Nanobody variants against a colicin D immunity domain protein

The target is Colicin D immunity protein domain-containing protein: MSIDLINLAKSAAKKEITADDFETKFFEGWRLEGESGVLAKDSKNIADCLYVIFDLAERYTSHPDRESYELDERALRAELEKALKNHGFL

The starting nanobody, numbered sequentially like the target, is: EVQLVESGGGLVQPGRSLTLSCAASGFTINDWFMGWYRQAPGKQRELVAAITPYSTYYADSVKGRFTISRDNAKNSIYLQMNSLRPEDTALYYCAASDLASPGKRYWGQGTQVTVSS

This is the structural model for those sequences.
């Protein structure tokens, strides 16, 4: 079930969707999977990867006045690719 | 008003332990993303550990040494830091995000942990 969220992150890393689209869809999907109990059933590897991706999505901003801990689109995509590779999904 | 107040930082020798605490107010932590982040001078803030109603997460650099926990009755989270190393030296931040309305991250002011060799 949470593989849909992993696939969404893959699409963002591959520039198949915009970072804004990714953020919106990821949080919507995260909320729905949390409410339905799907997130609680994820394997450890999937859950670990999704926590990294959640952190990245929360720190992404489209605004140019970003804080030092915030990510622009280029940084978001690079970090998504890294997280996916580190957990065996790319 | 959401507030996060960290405490428990200090100067310790390598190999020793510290426990960080984060007291939350303005919300109940039960259904929130709660996390510990750290930022060393000149580096980006990094996620160290996180806890949700579903599970826990640890960065590879701290697995086996750090443990995140929460006490819903005290509305607080903790970070038990064992086998501290000089590279753990950083300003440690408590962070929170409402899982029902993600996209807004709340931060504490941070507590300094210094591990001197």
């Amino acid at each position: 079930m949470s593989i849909d969220l992993i696939n969404l992150a893959k699409s963002a890393a591959k520039k198949e969707i915009t970072a804004d689209d990714f953020e919106t869809k990821f949080f919507e999907g995260w909320r729905l999977e949390g409410e339905s109990g799907v997130l609680a059933k994820d394997s450890k590897n999937i859950a670990d990867c999704l926590y990294v991706i959640f952190d990245l999505a929360e720190r992404y901003t489209s605004h140019p006045d970003r804080e030092s801990y915030e990510l622009d689109e280029r940084a978001l995509r690079a970090e998504l690719e890294k997280a996916l590779k580190n957990h065996g999904f790319l | 008003e959401v507030q996060l107040v960290e405490s428990g930082g200090g100067l310790v020798q390598p190999g020793r332990s510290l426990t960080l605490s984060c007291a939350a107010s303005g919300f109940t932590i039960n259904d929130w993303f709660m996390g510990w982040y750290r930022q060393a001078p000149g580096k980006q803030r990094e996620l160290v550990a996180a806890i949700t109603p579903y599970s826990t997460y640890y960065a590879d650099s701290v697995k086996g040494r750090f443990t995140i926990s929460r006490d819903n009755a005290k509305n607080s989270i903790y970070l038990q830091m064992n086998s501290l190393r000089p590279e753990d030296t950083a300003l440690y931040y408590c962070a929170a995000s409402d899982l029902a309305s993600p996209g807004k991250r709340y931060w504490g002011q941070g507590t300094q942990v210094t591990v001197s060799s």

All structures and binding effects described here are computed predictions, not measurements.

The first trial pairs Tyr54Glu in CDR2 with Arg105Asn in CDR3. In the starting design, our initial reference, Tyr54 rests against the target's Leu39 and Ala40, while Arg105 forms salt bridges with its Asp55 and Glu58. The predicted summary for this pair: a neutral change, so the reference stays. Glu54 still touches Ala40 and Asn105 touches Glu58. The salt bridges may be worth less than they look, unless one mutation offsets the other.

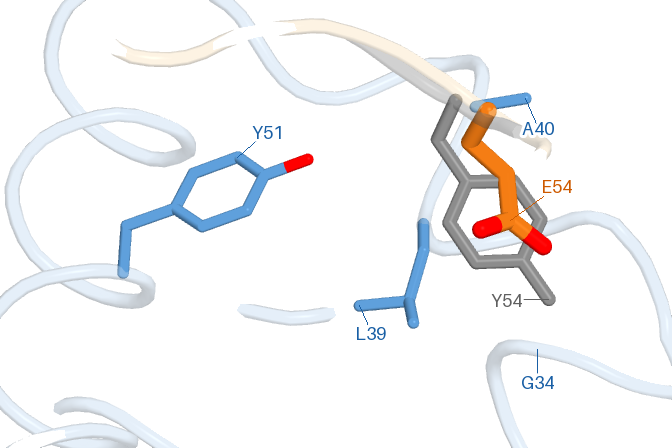
Tyr54Glu near target Leu39, Ala40 and Tyr51, with the old side chain gray, the new one orange and target residues blue. Here and below, any dashes link polar atoms that lie close in one sampled model; the description keeps to bonds found in a majority of the models.

Next come Tyr57Met and Arg105Tyr, replacing the same arginine and a CDR2 tyrosine that lies against target Asp48, Tyr51 and Val52. Should both be made, recognition of the target is expected to continue unaltered, and neither is kept. Met57 holds on to Tyr51 and Val52, while Tyr105 hydrogen bonds to target Asp55 and leans on Glu58 and Arg59. Long, uncharged side chains seem able to stand in here.

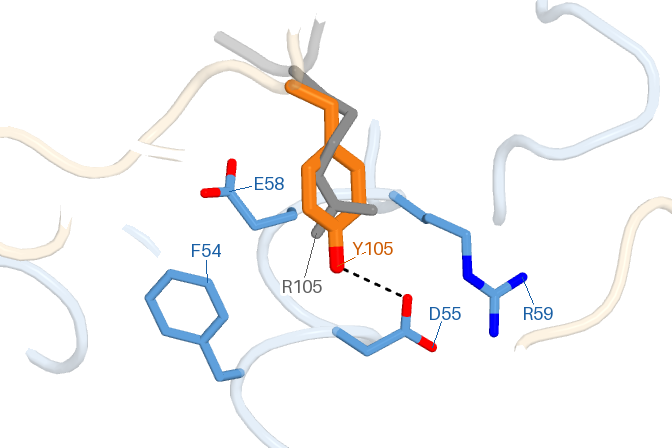
Arg105Tyr beside target Phe54, Asp55, Glu58 and Arg59.

Leu99Ser and Pro102Ile both alter CDR3, where Leu99 touches target Trp30 and Phe54, and Pro102 touches target Phe27 and Phe54. This variant shows a loss in predicted affinity and is dropped. Ser99 only grazes the target, Ile102 meets its Glu23, Thr24 and Phe27, and binder Gly103 loses a backbone hydrogen bond to target Glu58. Poorer cover of the aromatic patch is a likely cause, though either mutation could be responsible.

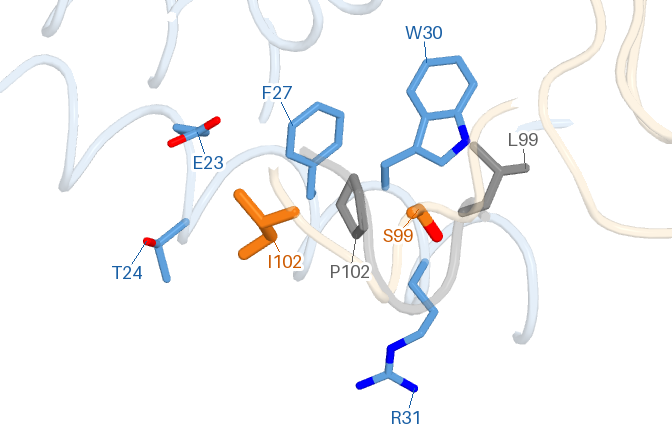
Leu99Ser and Pro102Ile near target Glu23, Phe27 and Trp30, with the old binder laid onto the new pose.

Tyr57Ile and Ser97Pro change the tyrosine beside target Asp48, Tyr51 and Val52, and a CDR3 serine that touches target Phe54 and hydrogen bonds to Glu58. This form is predicted to grip the target far less tightly and is discarded. It cannot be placed reliably on the target, so its contacts are unknown. Proline may distort the loop, or branched isoleucine may fill the tyrosine's space poorly.

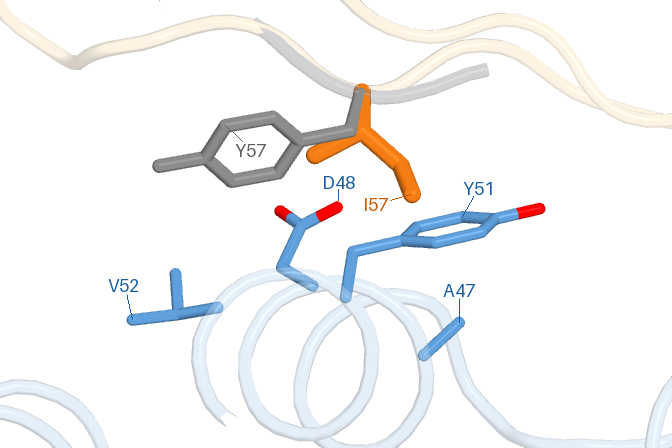
Tyr57Ile near target Asp48, Tyr51 and Val52, with the variant laid onto the earlier design's pose.

Tyr54Ile and Ser55Gly are neighbors in CDR2. Tyr54 touches target Leu39 and Ala40, and the Ser55 backbone hydrogen bonds to target Tyr51. Against the target, the variant is predicted to perform better than the reference, and takes its place. The new residues keep the same partners, so contacts alone do not explain the gain. Glycine might ease the loop's turn, but its effect cannot be separated from isoleucine's.

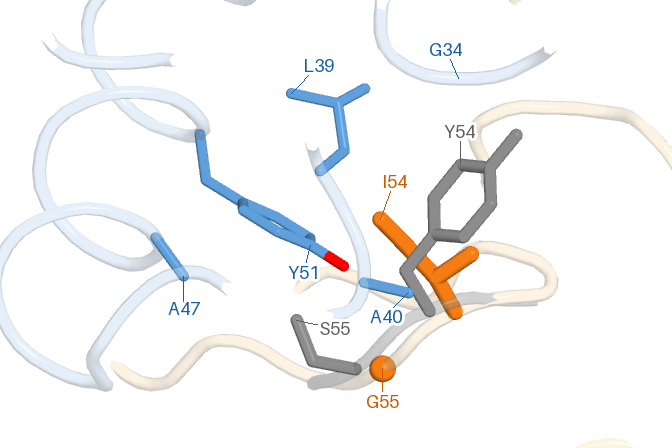
Tyr54Ile and Ser55Gly beside target Leu39, Ala40, Ala47 and Tyr51.

Thr56Met changes a CDR2 residue whose backbone hydrogen bonds to target Lys44. In summary, the computed effect is neutral, and threonine stays. Met56 merely brushes target Lys44, Asp48 and Tyr51, which suggests that neither the original bond nor the extra length matters much.

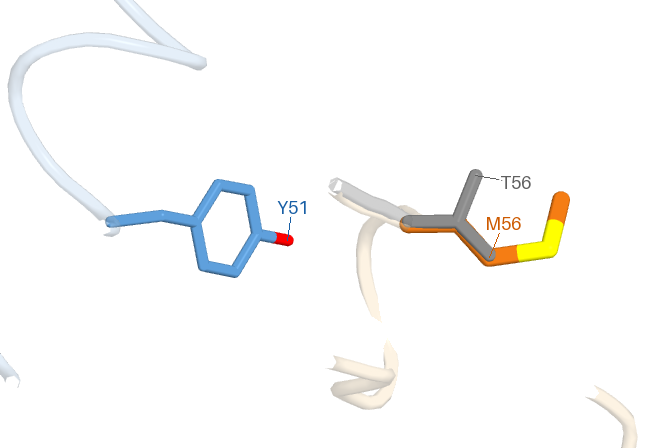
Thr56Met beside target Tyr51.

Ser97Asp and Arg105Trp act on CDR3, where Ser97 hydrogen bonds to target Glu58 and Arg105 pairs with target Asp55 and Glu58. Should these mutations be made, recognition is expected to deteriorate sharply, so the reference stands. No trustworthy bound structure emerges. Plausibly, Asp97 is repelled by Glu58, or the bulky tryptophan does not fit.

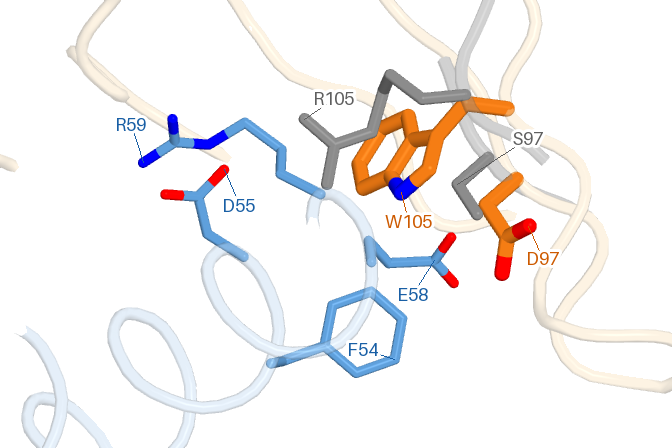
Ser97Asp and Arg105Trp with target Phe54, Asp55, Glu58 and Arg59.

Thr56Met returns alongside Ala100Tyr in CDR3. Thr56 has its backbone bond to target Lys44, and Ala100 just reaches target Arg31. Modelled against the target, the variant loses affinity and is set aside. Met56 again makes only glancing contact, while Tyr100 rests on target Glu35. Since Thr56Met alone is neutral, tyrosine is the likelier cause, although its new contact does not reveal why.

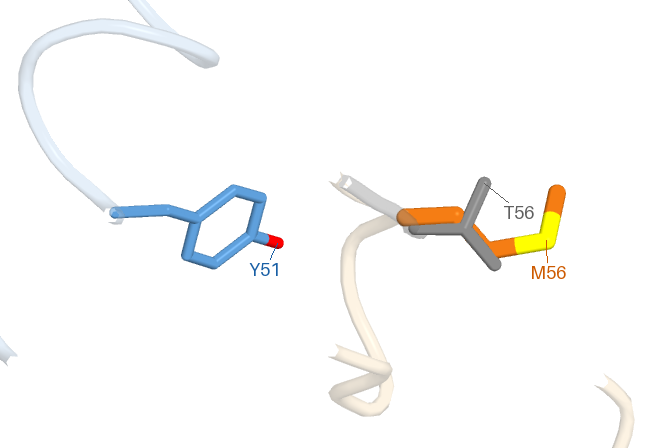
Thr56Met, one mutation of this pair, near target Tyr51.

Phe33Ile replaces a CDR1 ring that sits against target Tyr51 and Phe54. The Phe33Ile form is predicted to grip less tightly and is not kept. Ile33 reaches both partners, and some contacts appear elsewhere, but binder Gly55 and Tyr57 lose their hold on Tyr51, and framework Lys63 loses a salt bridge to target Asp48. The flat ring may help seat the surrounding interface.

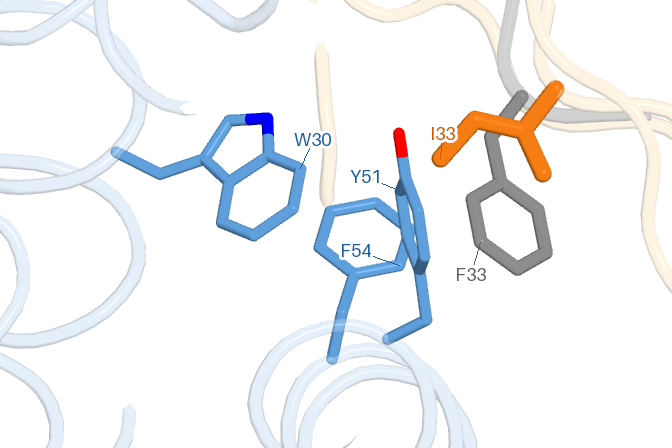
Phe33Ile among target Trp30, Tyr51 and Phe54.

Phe33His and Gly55Gln replace that same ring and the glycine whose backbone bonds to target Tyr51. The variant is predicted to perform on par with the reference, which stays. His33 touches target Trp30 instead, while Gln55 hydrogen bonds to the backbone of target Ala47 and lies against Tyr51. Binder Thr52 loses its bond to Tyr51. Histidine may be an adequate ring, or glutamine may make up for it.

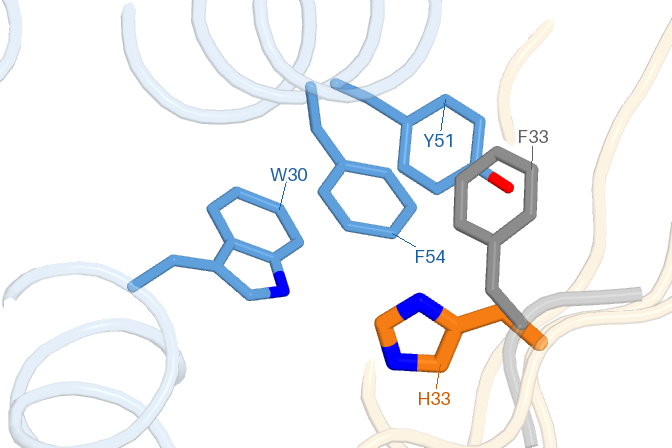
Phe33His with target Trp30, Tyr51 and Phe54.

Ser101Arg and Arg105Glu rearrange charge in CDR3. Ser101 has no lasting contact, whereas Arg105 bridges to target Asp55 and Glu58. The predicted summary: a setback, with neither carried forward. Arg101 finds no steady partner, Glu105 sits close to Glu58, and binder Thr56 loses its bond to target Lys44. Repulsion between the glutamates is a reasonable explanation, though it is not tested alone.

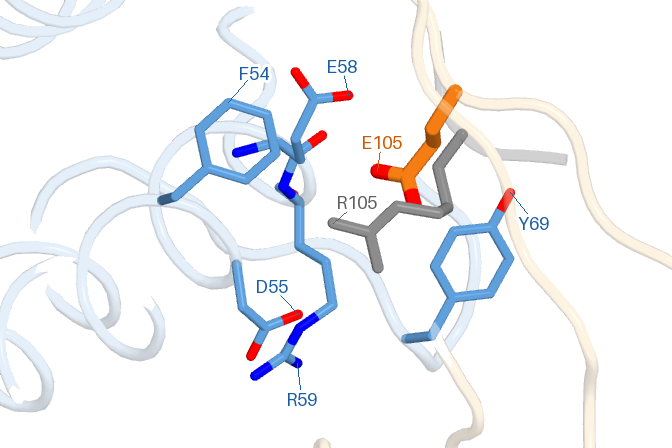
Arg105Glu near target Asp55, Glu58, Arg59 and Tyr69.

Ile29Val changes a CDR1 residue with no stable target contact, and Ile54Asp changes the CDR2 residue against target Leu39 and Ala40. With both made, recognition is expected to improve, and this becomes the reference. Val29 remains unengaged and Asp54 keeps the same partners. Binder Arg105 gains a hydrogen bond to the backbone of target Asp55 but also sits near the positive target Arg59. Local contacts leave the gain unexplained, and either mutation might act through loop shape.

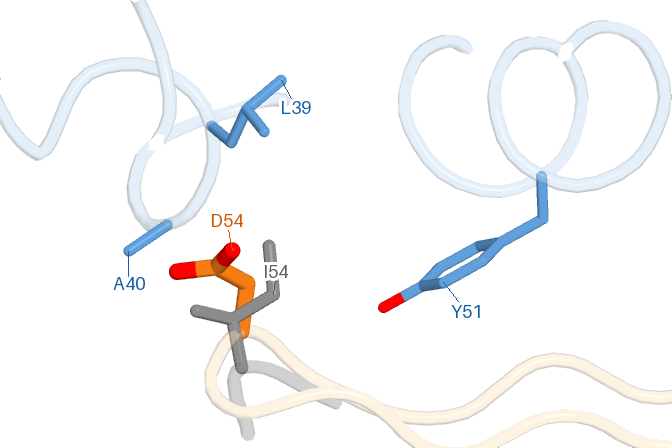
Ile54Asp beside target Leu39, Ala40 and Tyr51.

Asp54Val and Gly55Asp move the negative charge one step along CDR2, from the residue touching target Leu39 and Ala40 to the one bonded to target Tyr51. The computed result is a loss in affinity, so the reference holds. Val54 keeps only Ala40. The new aspartate forms a salt bridge with target Lys44 and touches Tyr51, but lacks glycine's backbone bond. The added bridge apparently cannot repay what the pair gives up.

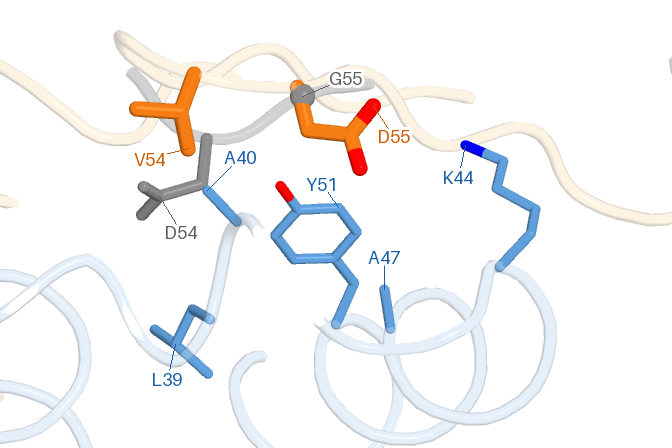
Asp54Val and Gly55Asp near target Leu39, Ala40, Lys44 and Tyr51.

Tyr57Thr shortens the CDR2 side chain that spans target Asp48, Tyr51 and Val52. This form grips less tightly in the prediction, so tyrosine stays. Thr57 scarcely reaches Asp48, and other contacts rearrange, with binder Asp54 bonding to Tyr51 in place of Thr52. Reach probably matters here, which fits the earlier tolerance of methionine.

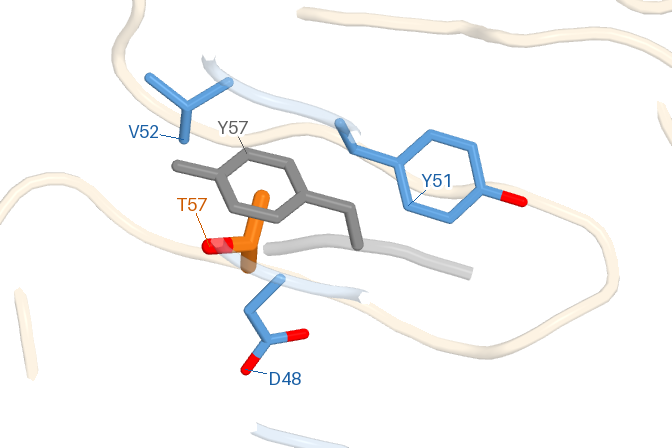
Tyr57Thr beside target Asp48, Tyr51 and Val52.

Asp54Leu puts a hydrophobic side chain where aspartate meets target Leu39 and Ala40. The variant is predicted to perform worse than the reference and is dropped. Leu54 touches the same pair, but binder Gly55 loses its bond to target Tyr51, and Arg105 its bond to the target Asp55 backbone. Despite its nonpolar neighbors, aspartate may support the loop's shape better than leucine does.

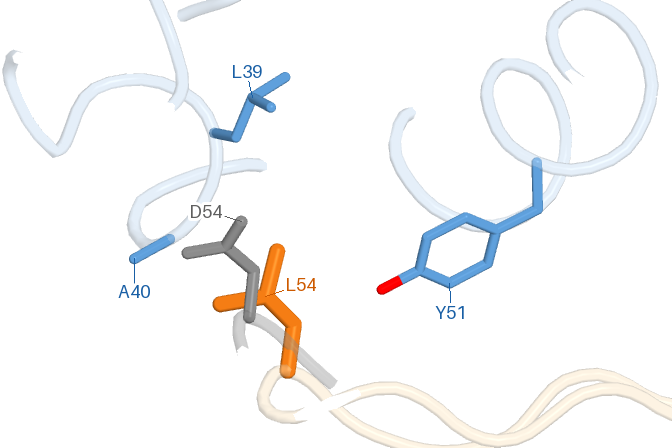
Asp54Leu near target Leu39, Ala40 and Tyr51.

Phe33Met and Pro102Met replace the CDR1 ring against target Tyr51 and Phe54 and the CDR3 proline against target Phe27 and Phe54. The prediction amounts to a setback, leaving the reference unchanged. Met33 adds target Trp30 to its partners, Met102 keeps only Phe27, and binder Gly103 loses its bond to target Glu58. Flexible chains may brace the interface less well than rings, though the blame cannot be divided.

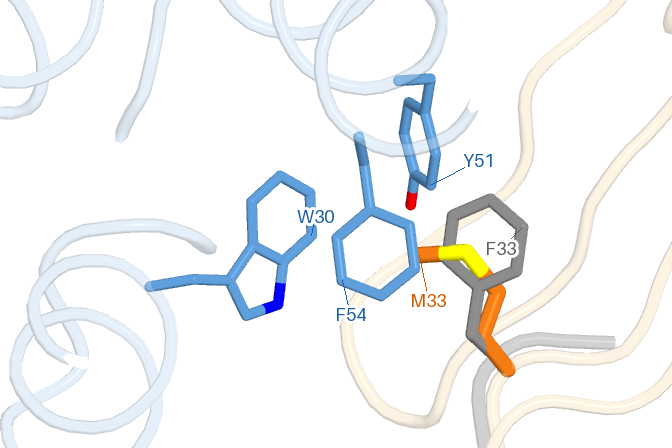
Phe33Met among target Trp30, Tyr51 and Phe54.

Phe33Leu changes only the ring beside target Tyr51 and Phe54. Should it be made, recognition is expected to deteriorate, so phenylalanine remains. Leu33 touches just Phe54, and binder Gly55 and Tyr57 again let go of Tyr51. As with isoleucine, hydrophobicity alone seems a poor substitute for an aromatic shape.

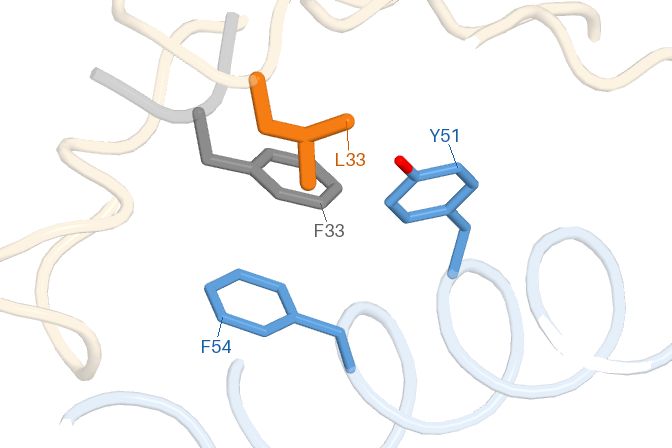
Phe33Leu beside target Tyr51 and Phe54.

Arg105Met removes the CDR3 charge that pairs with target Asp55 and Glu58 and lies near target Arg59. Modelled against the target, the variant gains affinity and becomes the reference. Met105 rests against Glu58, and the backbone of binder Lys104 gains a hydrogen bond to it, although binder Phe33 loses contact with target Tyr51 and Trp107 its bond to target Tyr69. Methionine may preserve packing while avoiding repulsion from Arg59. Losing the charge may not be enough, since the pairs containing asparagine or tyrosine here are only neutral.

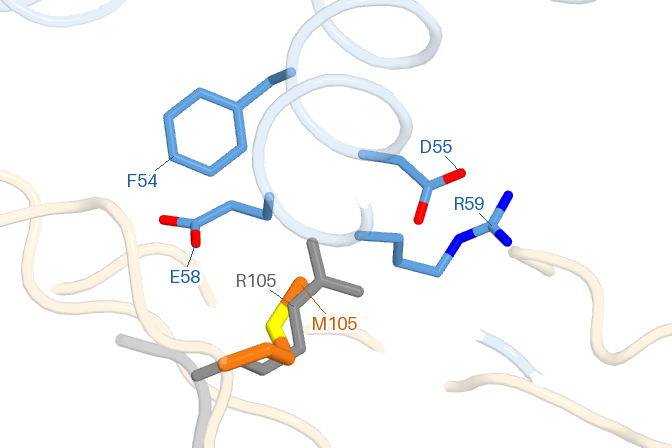
Arg105Met with target Phe54, Asp55, Glu58 and Arg59.

The best design overall carries Ile29Val, Tyr54Asp, Ser55Gly and Arg105Met. It has a confidently modelled interface and ranks far above the start in predicted binding: EVQLVESGGGLVQPGRSLTLSCAASGFTVNDWFMGWYRQAPGKQRELVAAITPDGTYYADSVKGRFTISRDNAKNSIYLQMNSLRPEDTALYYCAASDLASPGKMYWGQGTQVTVSS

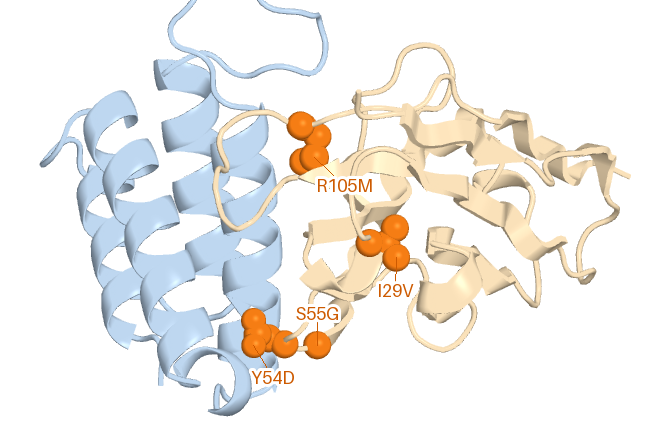
The whole final complex, with the target pale blue, the binder pale orange and side chains that differ from the start as orange spheres.

The predictions favor a binder that covers the aromatic residues on this target's helices. That means a ring at binder position 33 against target Phe54, and a long side chain such as Tyr57 across target Asp48, Tyr51 and Val52. Binder Leu99 and Pro102, changed only in paired mutations, appear worth keeping against target Phe54 and Phe27. In CDR2, the favored combination is Asp54 with Gly55, whose backbone joins Thr52 in bonding to target Tyr51.

Around target Glu58, the predictions prefer hydrogen bonds from binder Ser97 and the backbone of Gly103 and Lys104, with methionine at 105 outranking a salt-bridging arginine. The untested framework contacts persist from start to finish: Tyr37 and Leu47 on target Asp55, and Arg45 and Trp107 on target Tyr69.

In the binder, the predictions argue against aliphatic replacements at 33, leucine at 54, a short side chain at 57 and probably tyrosine at 100. With less certainty, because the evidence comes from pairs, they also disfavor proline at 97 and acidic residues at 97 or 105, beside the target's own negative charges.